# A Helical Minibinder Against a Dinoroseobacter Kinase

The starting design is an 87-residue minibinder that lays two helices across a mostly helical face of its target, a kinase from Dinoroseobacter.

Target sequence: MDKRTLIDDALSDPGVLIVFGGLPGAGKSTIAEALAAQIGAVHLVIDRIEAPLKARLGADIGPLGYNVAYQVATSNLDLGHVVIADCVNPIAMTRNAWMSVAMGCQAKMVQVNIQCSDLQEHRRRVEKRLTERPRQGLPDWQSVQARQIDEWPEADLTIDTYMRTPDESVSAIVSALRRLAPSRFGADPFARGVMGSG

Starting design: MSKKERKAKRKFMEKQQKVARMNNQFSLKMISFFEERKKKSDSPDKKRIYQNQIEFTKKHMKRFKKGFKEFEEEFEEELEEDEEEED

Backbone model:
Amino acid sequence: MDKRTLIDDALSDPGVLIVFGGLPGAGKSTIAEALAAQIGAVHLVIDRIEAPLKARLGADIGPLGYNVAYQVATSNLDLGHVVIADCVNPIAMTRNAWMSVAMGCQAKMVQVNIQCSDLQEHRRRVEKRLTERPRQGLPDWQSVQARQIDEWPEADLTIDTYMRTPDESVSAIVSALRRLAPSRFGADPFARGVMGSG
Amino acid sequence: MSKKERKAKRKFMEKQQKVARMNNQFSLKMISFFEERKKKSDSPDKKRIYQNQIEFTKKHMKRFKKGFKEFEEEFEEELEEDEEEED
């Protein structure tokens, strides 16, 4: 390690890429939105990127939406910002694509797997979303059940939304961020310093 | 560091090198997709969209290769430092 690298580290904190994954109806977007609001992260929602692209270019845009998301993530990570990538990530290929963004930006990556362990509750959430938002093309329960999601041994944290509220889930993720990216999230000002020993 | 720990760390790096090759192949497939769509596009605006994405993808591949090479060099330096401390 030469001294040029040391000086660069002292001038800026690296960005942090937080990659969410989980089946539809698992509670992922609720947690991602709350976390982004709490820590001031850029929230990249792939569906919101793809909608206007499909409107302009037609339904089959291939990987265009992901590539735009990678570009926005890269720009923000280069500035040292925190970015949440909000997508399903059911297989290793999609997870590896976000890893390449993080490595290209020399950013820390934190991987968060969101699941709902109770089958009846998961079904209820999927069916409730269909009733409340019928025009969004959300999957029905059979489609969600048919979708395989690979084990994710590389995930830094797994959240079970059946047993935790959104607030509890966000708190768990923040605690993991403090362990995994301590230069960025290590402690609040009142917890970092040595308090008077009296 | 034990021989067992050193073997495990090298196996980890071999896995990362495989992932890097897969990411590179994925990027090449994206470029191929965008070039085909550019050829089929019936307007200059659509052609510009696809061309911009081709250029970004190529730039991203270069950045990833550089970042991965630096990761490999730091990993190998750490292994060498651990061996020197055993002496």

The binder's first helix runs from V19 and F26, which rest on the target helix bearing M93 and N96, to F33 and R37, which meet the target loop from D60 to P63. The second helix returns alongside it, placing Q53 and F56 near target N67, R63 against target D78, and F64, F68 and F71 around target M103.

All structures and binding outcomes here are computed, and none has been measured. Each step edits the working design, the best so far, and is compared with it.

## Contacts along both helices

Step 1 makes F26Q, R63Y and E77D. Calculations indicate that these edits strongly disfavor complex formation, and the variant cannot be placed reliably on the target. Binder F26 had covered target M93 and A97, while R63 formed a salt bridge with target D78. Losing that nonpolar surface and charge pairing plausibly matters more than changing binder E77, which had no lasting contact.

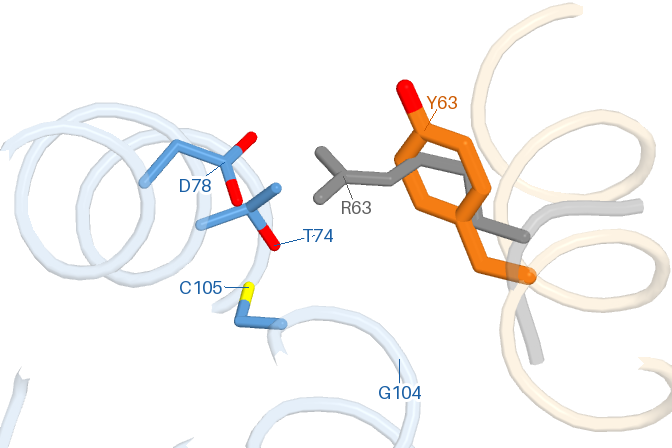
R63Y is shown near target T74, D78, G104 and C105, with the old side chain gray, the new one orange and target residues blue. Throughout, dashed lines are the polar contacts of just the one model drawn; the text follows the consensus of the predictions, so the two can differ.

Step 2 introduces F12W, F33W and F56W. In the model, they render the binder stickier toward the target. W33 keeps its predecessor's place on target I61, G62 and P63, and W56 adds target T74 to the contacts with N67, Y70 and Q71. Binder position 12 remains unengaged, so broader rings at 33 and 56 are the likelier explanation. All three edits are carried forward.

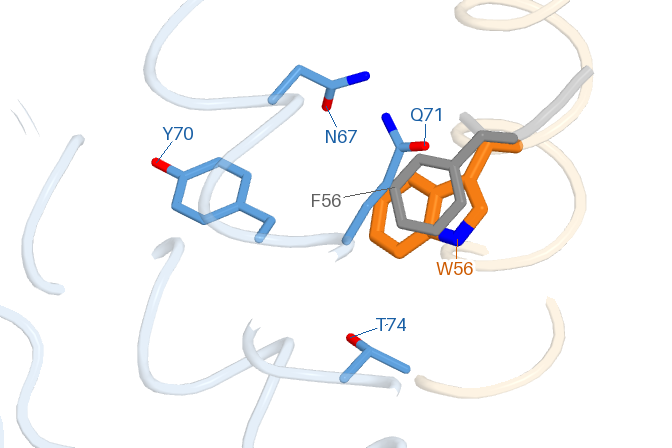
F56W is shown with target N67, Y70, Q71 and T74.

Step 3 combines V19Y, R37E and W56L. The predicted verdict is greatly reduced binding, with no dependable bound structure. R37E puts a negative charge where arginine had paired with the target's acidic D60, and W56L removes a broad ring. Tyrosine might also crowd the site binder V19 occupies against target N96 and M99. Any of these could contribute, and none is kept.

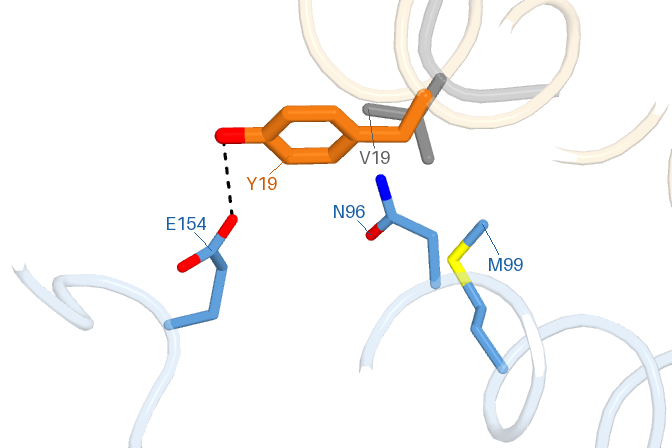
V19Y is shown with target N96, M99 and E154.

## Around target M103 and P63

Step 4 makes M22E and G67A. Under these edits, predicted affinity goes up. Binder position 22 only grazes target N96, before and after. At binder position 67, alanine's methyl group turns a glancing approach to target M103 into packing. Alanine also favors a helix more than glycine does, which may help. Both edits enter the working design.

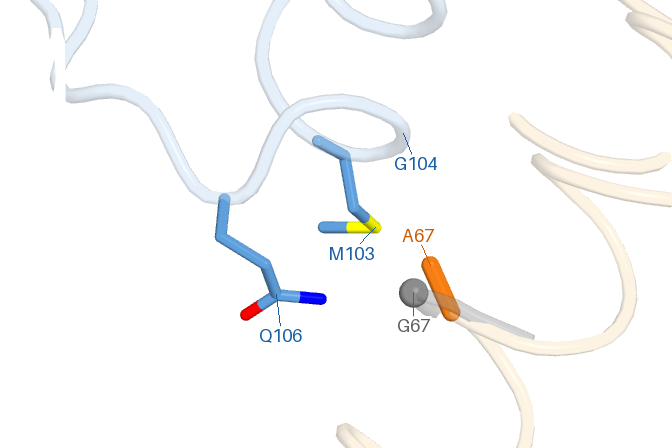
G67A is shown with target M103, G104 and Q106.

Step 5 brings F26Y, K29W and Q53N. With them, the binder is expected to bind more tightly. W29 lies against target P63, where lysine had no steady partner, and aromatic faces often pack well on proline. Y26 still covers target M93 and A97, while the shorter N53 preserves hydrogen bonds to target N67 and Q71. The added ring is a plausible cause, though its effect is not isolated. All three are retained.

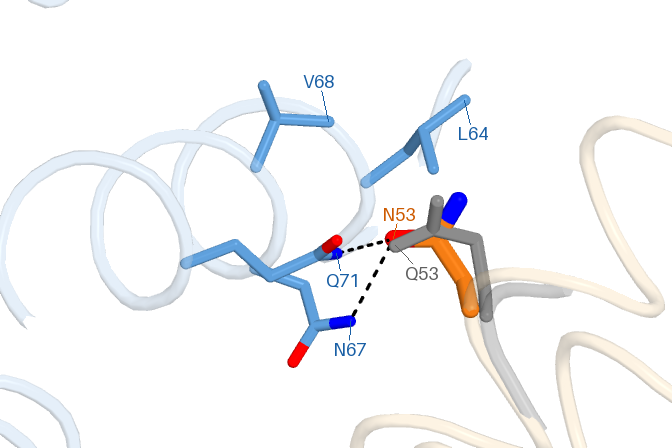
Q53N is shown with target L64, N67, V68 and Q71.

Step 6 tries W33Y, R63Y and F64R. Calculations indicate that the set strongly disfavors complex formation. Y33 gains a hydrogen bond to the backbone of target G62, but Y63 gives up the salt bridge to target D78, and R64 no longer packs against target M99 and M103. A charged side chain probably suits those methionines poorly. The working design stands.

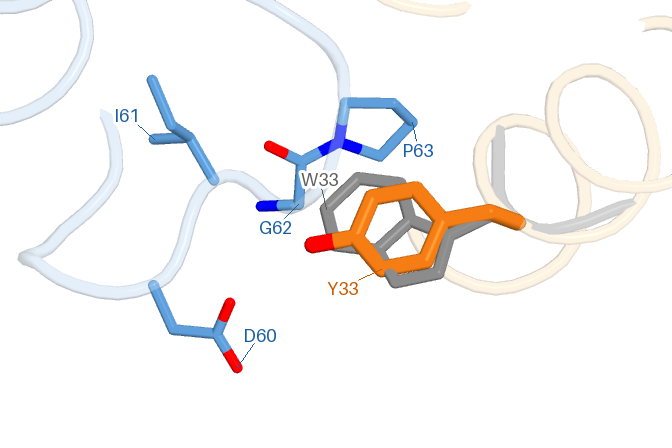
W33Y is shown with target D60, I61, G62 and P63.

## Along the second helix

Step 7 makes K46I, I49V and A67M. The computed verdict is essentially unchanged binding. I46 removes a positive charge near target R56, along with the packing there, and V49 loses touch with target L57. M67 reaches beyond target M103 to G104 and Q106. Gains and losses may cancel, and the edits are not adopted.

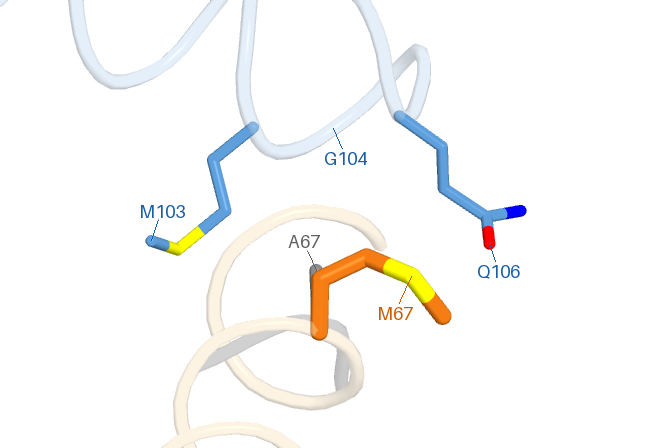
A67M is shown with target M103, G104 and Q106.

Step 8 pairs I49W with H60I. Under this pair, modelled affinity drops sharply. W49 keeps the contacts with target L57 and L64 and adds L53. Binder H60, however, had hydrogen-bonded to target S100 and packed against V101, whereas isoleucine merely brushes target T74. Extra nonpolar contact at the edge apparently cannot offset this central loss. Both edits are dropped.

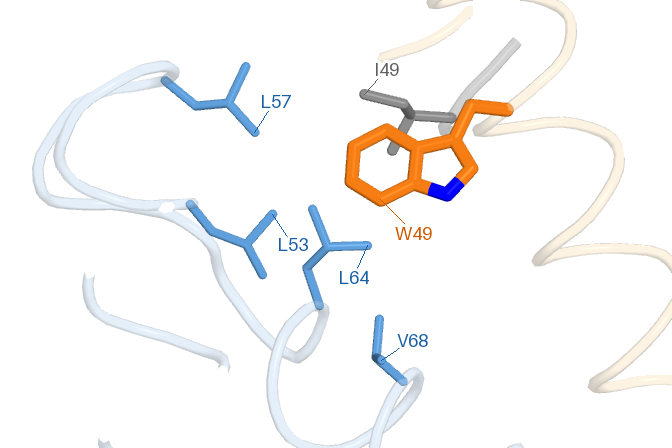
I49W is shown with target L53, L57, L64 and V68.

## The first helix and the target loop

Step 9 introduces Y26R, R37Y and A67V. The binder is expected to bind less tightly. R26 hydrogen-bonds to target Y70 but leaves A97, and Y37 hydrogen-bonds to target D60 without the former salt bridge. V67 still meets target M103. The new polar contacts seem a poor exchange for ring packing and charge pairing, and the set is discarded.

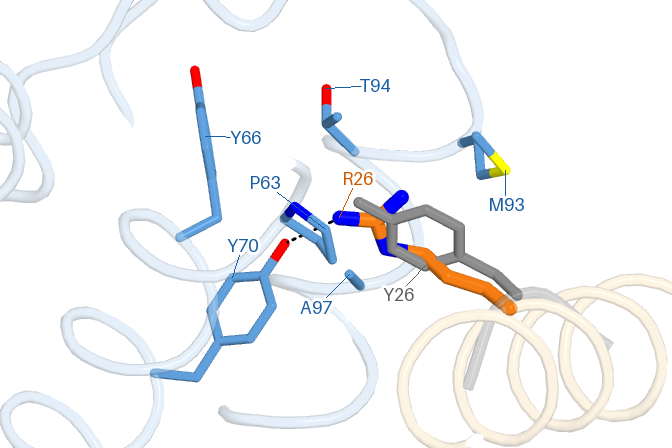
Y26R is shown with target residues including Y70, M93 and A97.

Step 10 combines M30R, W33H and F71L. Calculations indicate that complex formation is heavily disfavored, and they yield no trustworthy binding arrangement. In the working design, which stays unchanged, M30 and W33 both lean on target P63, and F71 on target M103. Adding charge and shrinking side chains may undermine these nonpolar patches.

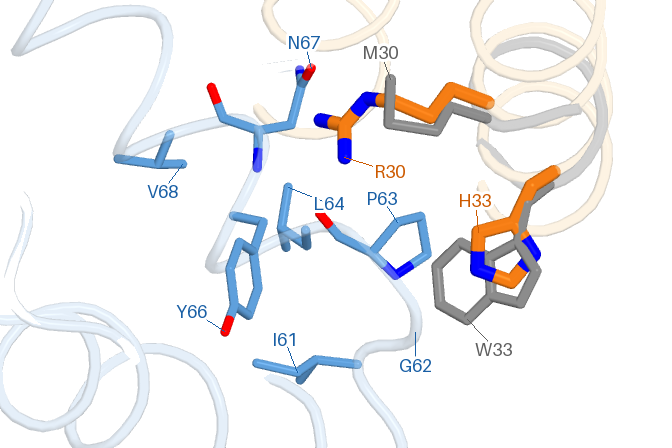
M30R and W33H are shown near target G62, P63 and N67, with the variant laid onto the working design's pose.

Step 11 makes F34Y and R63N. In the model, these leave the binder less sticky. Y34 retains the packing on target P63, L64 and N67 and adds a hydrogen bond to N67. The short, neutral N63 loses arginine's hold on target D78, G104 and C105. That loss is the more evident explanation, although burying the new hydroxyl could also carry a cost. Neither edit is kept.

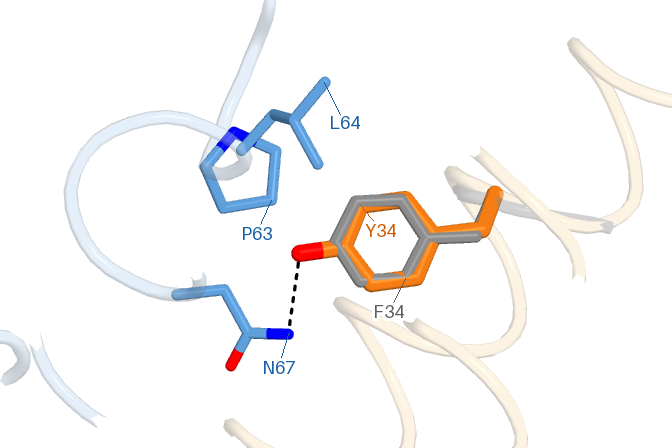
F34Y is shown with target P63, L64 and N67.

Step 12 tries W33L, F34S and F64S. The predicted verdict is reduced binding. L33 holds target P63 but releases I61 and G62, binder S34 makes no lasting contact, and S64 leaves target M99 and M103. These smaller side chains probably cannot fill the space the rings occupied. The working design keeps its aromatics.

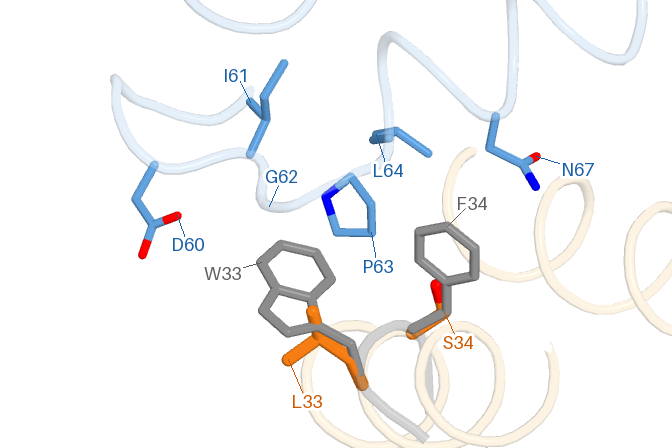
W33L and F34S are shown with target D60 through L64 and N67.

## The target helix from N96 to G104

Step 13 pairs N23T with R37K. Computed affinity holds about steady. T23 gives up the hydrogen bond to target S100. K37 loses a hydrogen bond to the backbone of target D60 but preserves the salt bridge, suggesting that positive charge matters more here than arginine's particular shape. The pair is not carried forward.

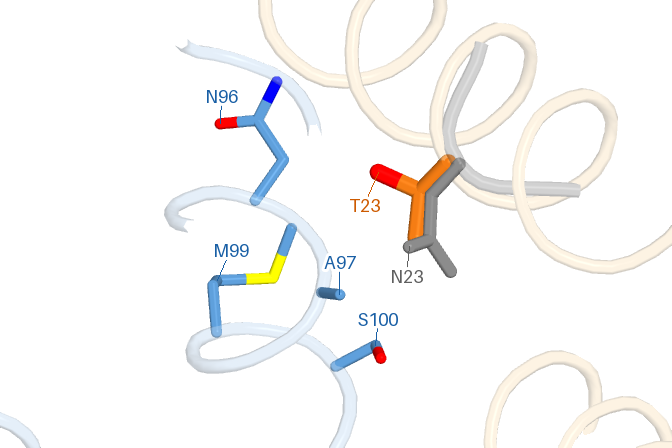
N23T is shown with target N96, A97, M99 and S100.

Step 14 brings E22F, F34I and F64W. With these, the binder is expected to hold less tightly. Binder F22 finds no steady partner, and I34 keeps target L64 while losing P63 and N67. Despite its size, W64 rests on target S100 without covering M99 or M103, so shape appears to count as well as bulk. The edits are set aside.

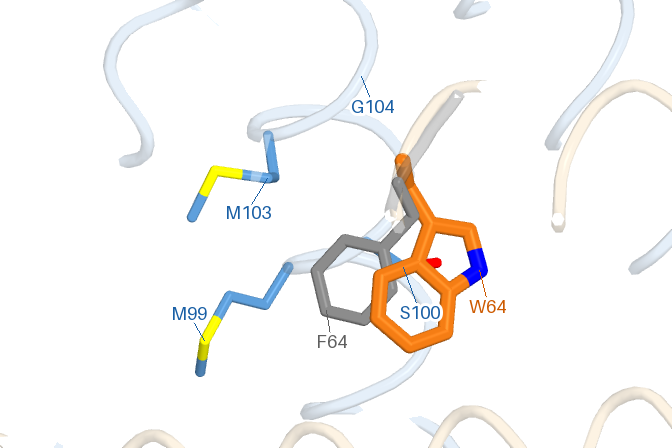
F64W is shown with target M99, S100, M103 and G104.

Step 15 makes E22N, R63M and F68M. Calculations indicate that they disfavor complex formation. Binder position 22 loses only a faint contact, and M68 still packs against target M103. M63 is long but uncharged, so it cannot pair with target D78 and only skims G104. This again points toward the arginine's contacts, and the working design stands.

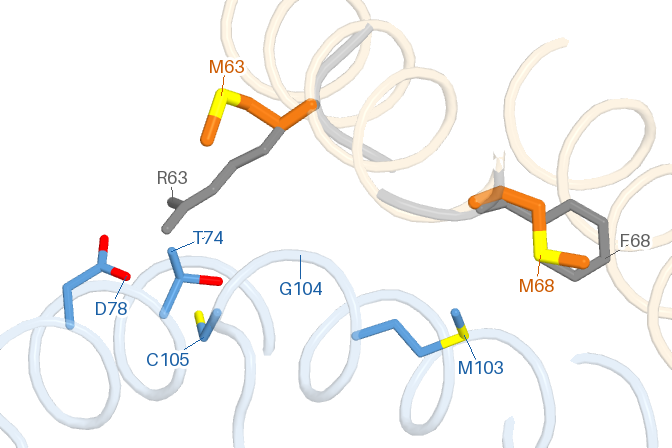
R63M and F68M are shown with target T74, D78, M103, G104 and C105.

## Around target L57 and L64

Step 16 combines Y26R, F34W and I49E. In the model, they render the binder far less sticky, and no bound position can be assigned with confidence. Charges replace the side chains that covered target M93 and A97 and target L57 and L64, while tryptophan may be too large at binder position 34. These explanations remain tentative, and no edit is retained.

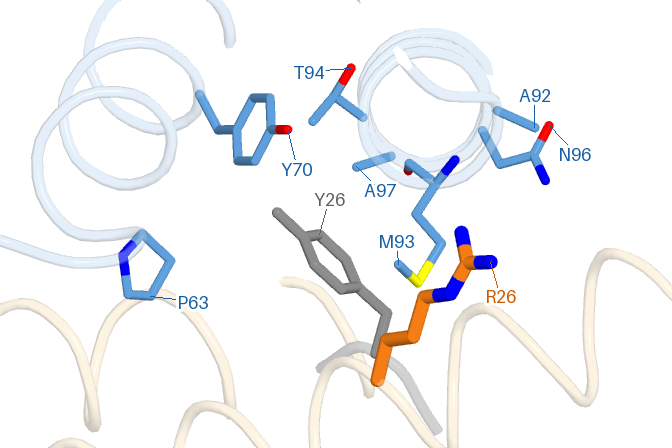
Y26R is shown near target Y70, M93 and A97, with the variant laid onto the working design's pose.

Step 17 introduces V19A, F34V and R63L. The computed verdict is weaker binding. A19 only grazes target N96 and M99, V34 loses target P63 and N67, and binder L63 has no stable contact. Binder N23 and Y26 gain hydrogen bonds, but these apparently do not make up for the lost packing and salt bridge. The set is dropped.

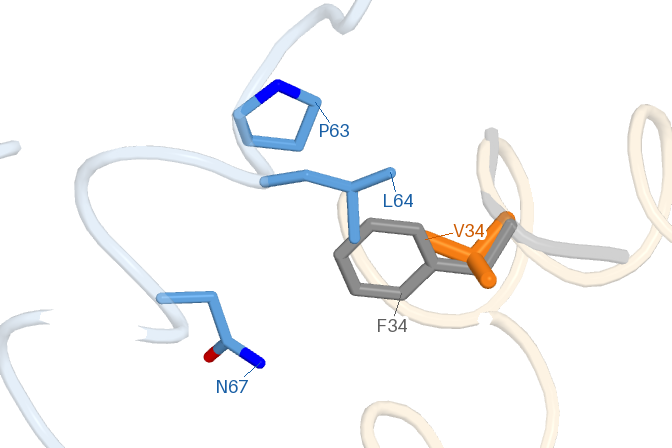
F34V is shown with target P63, L64 and N67.

Step 18 makes K46A and T57V. Under these edits, predicted affinity stays about level. A46 sheds both the packing and the like-charge encounter with target R56, while V57 lacks the hydroxyl that bonded to target N67. Either those contacts matter little or their loss is offset, perhaps by a renewed salt bridge from binder K15 to target E154. The working design is unchanged.

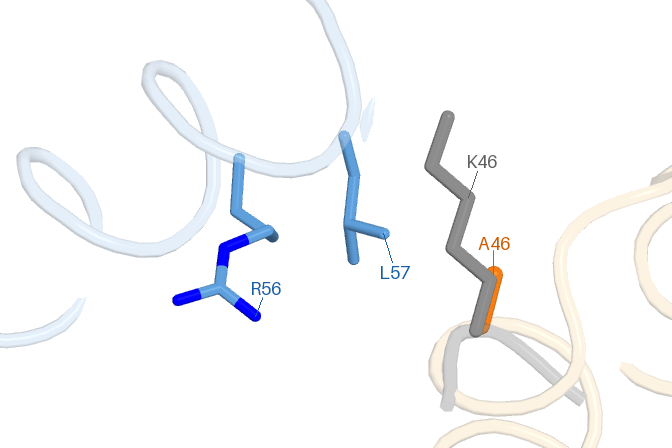
K46A is shown with target R56 and L57.

## The whole interface

The best design is the one reached in step 5, carrying F12W, M22E, F26Y, K29W, F33W, Q53N, F56W and G67A. It is predicted to bind far better than the starting design, and its interface is modelled with confidence.

Final design: MSKKERKAKRKWMEKQQKVARENNQYSLWMISWFEERKKKSDSPDKKRIYQNNIEWTKKHMKRFKKAFKEFEEEFEEELEEDEEEED

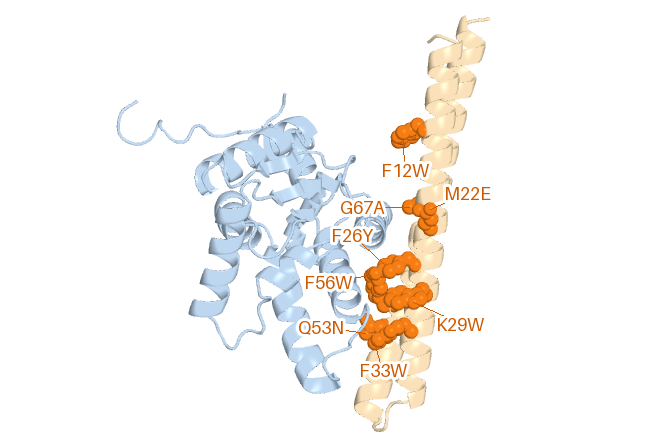
The final complex is shown with the target pale blue, the binder pale orange and the side chains that differ from the start as orange spheres.

Because edits always came in groups, preferences at single positions are inferences. On the binder's first helix, the predictions favor aromatic cover: tryptophans at 29 and 33 and phenylalanine at 34, joined by M30, around target P63, and tyrosine or phenylalanine at 26 over target M93 and A97. They also favor arginine or lysine at 37, opposite target D60.

On the second helix, they favor tryptophan at 56, an amide at 53 for target N67 and Q71, histidine at 60 for target S100, and arginine at 63 for target D78. Binder F64, A67, F68 and F71 give target M103 nonpolar surroundings. Binder positions 23, 46 and 57 appear more tolerant.

The predictions argue against removing the positive charges at binder 37 and 63, placing charges on the nonpolar patches, or exchanging binder F34 and F64 for either smaller or larger side chains.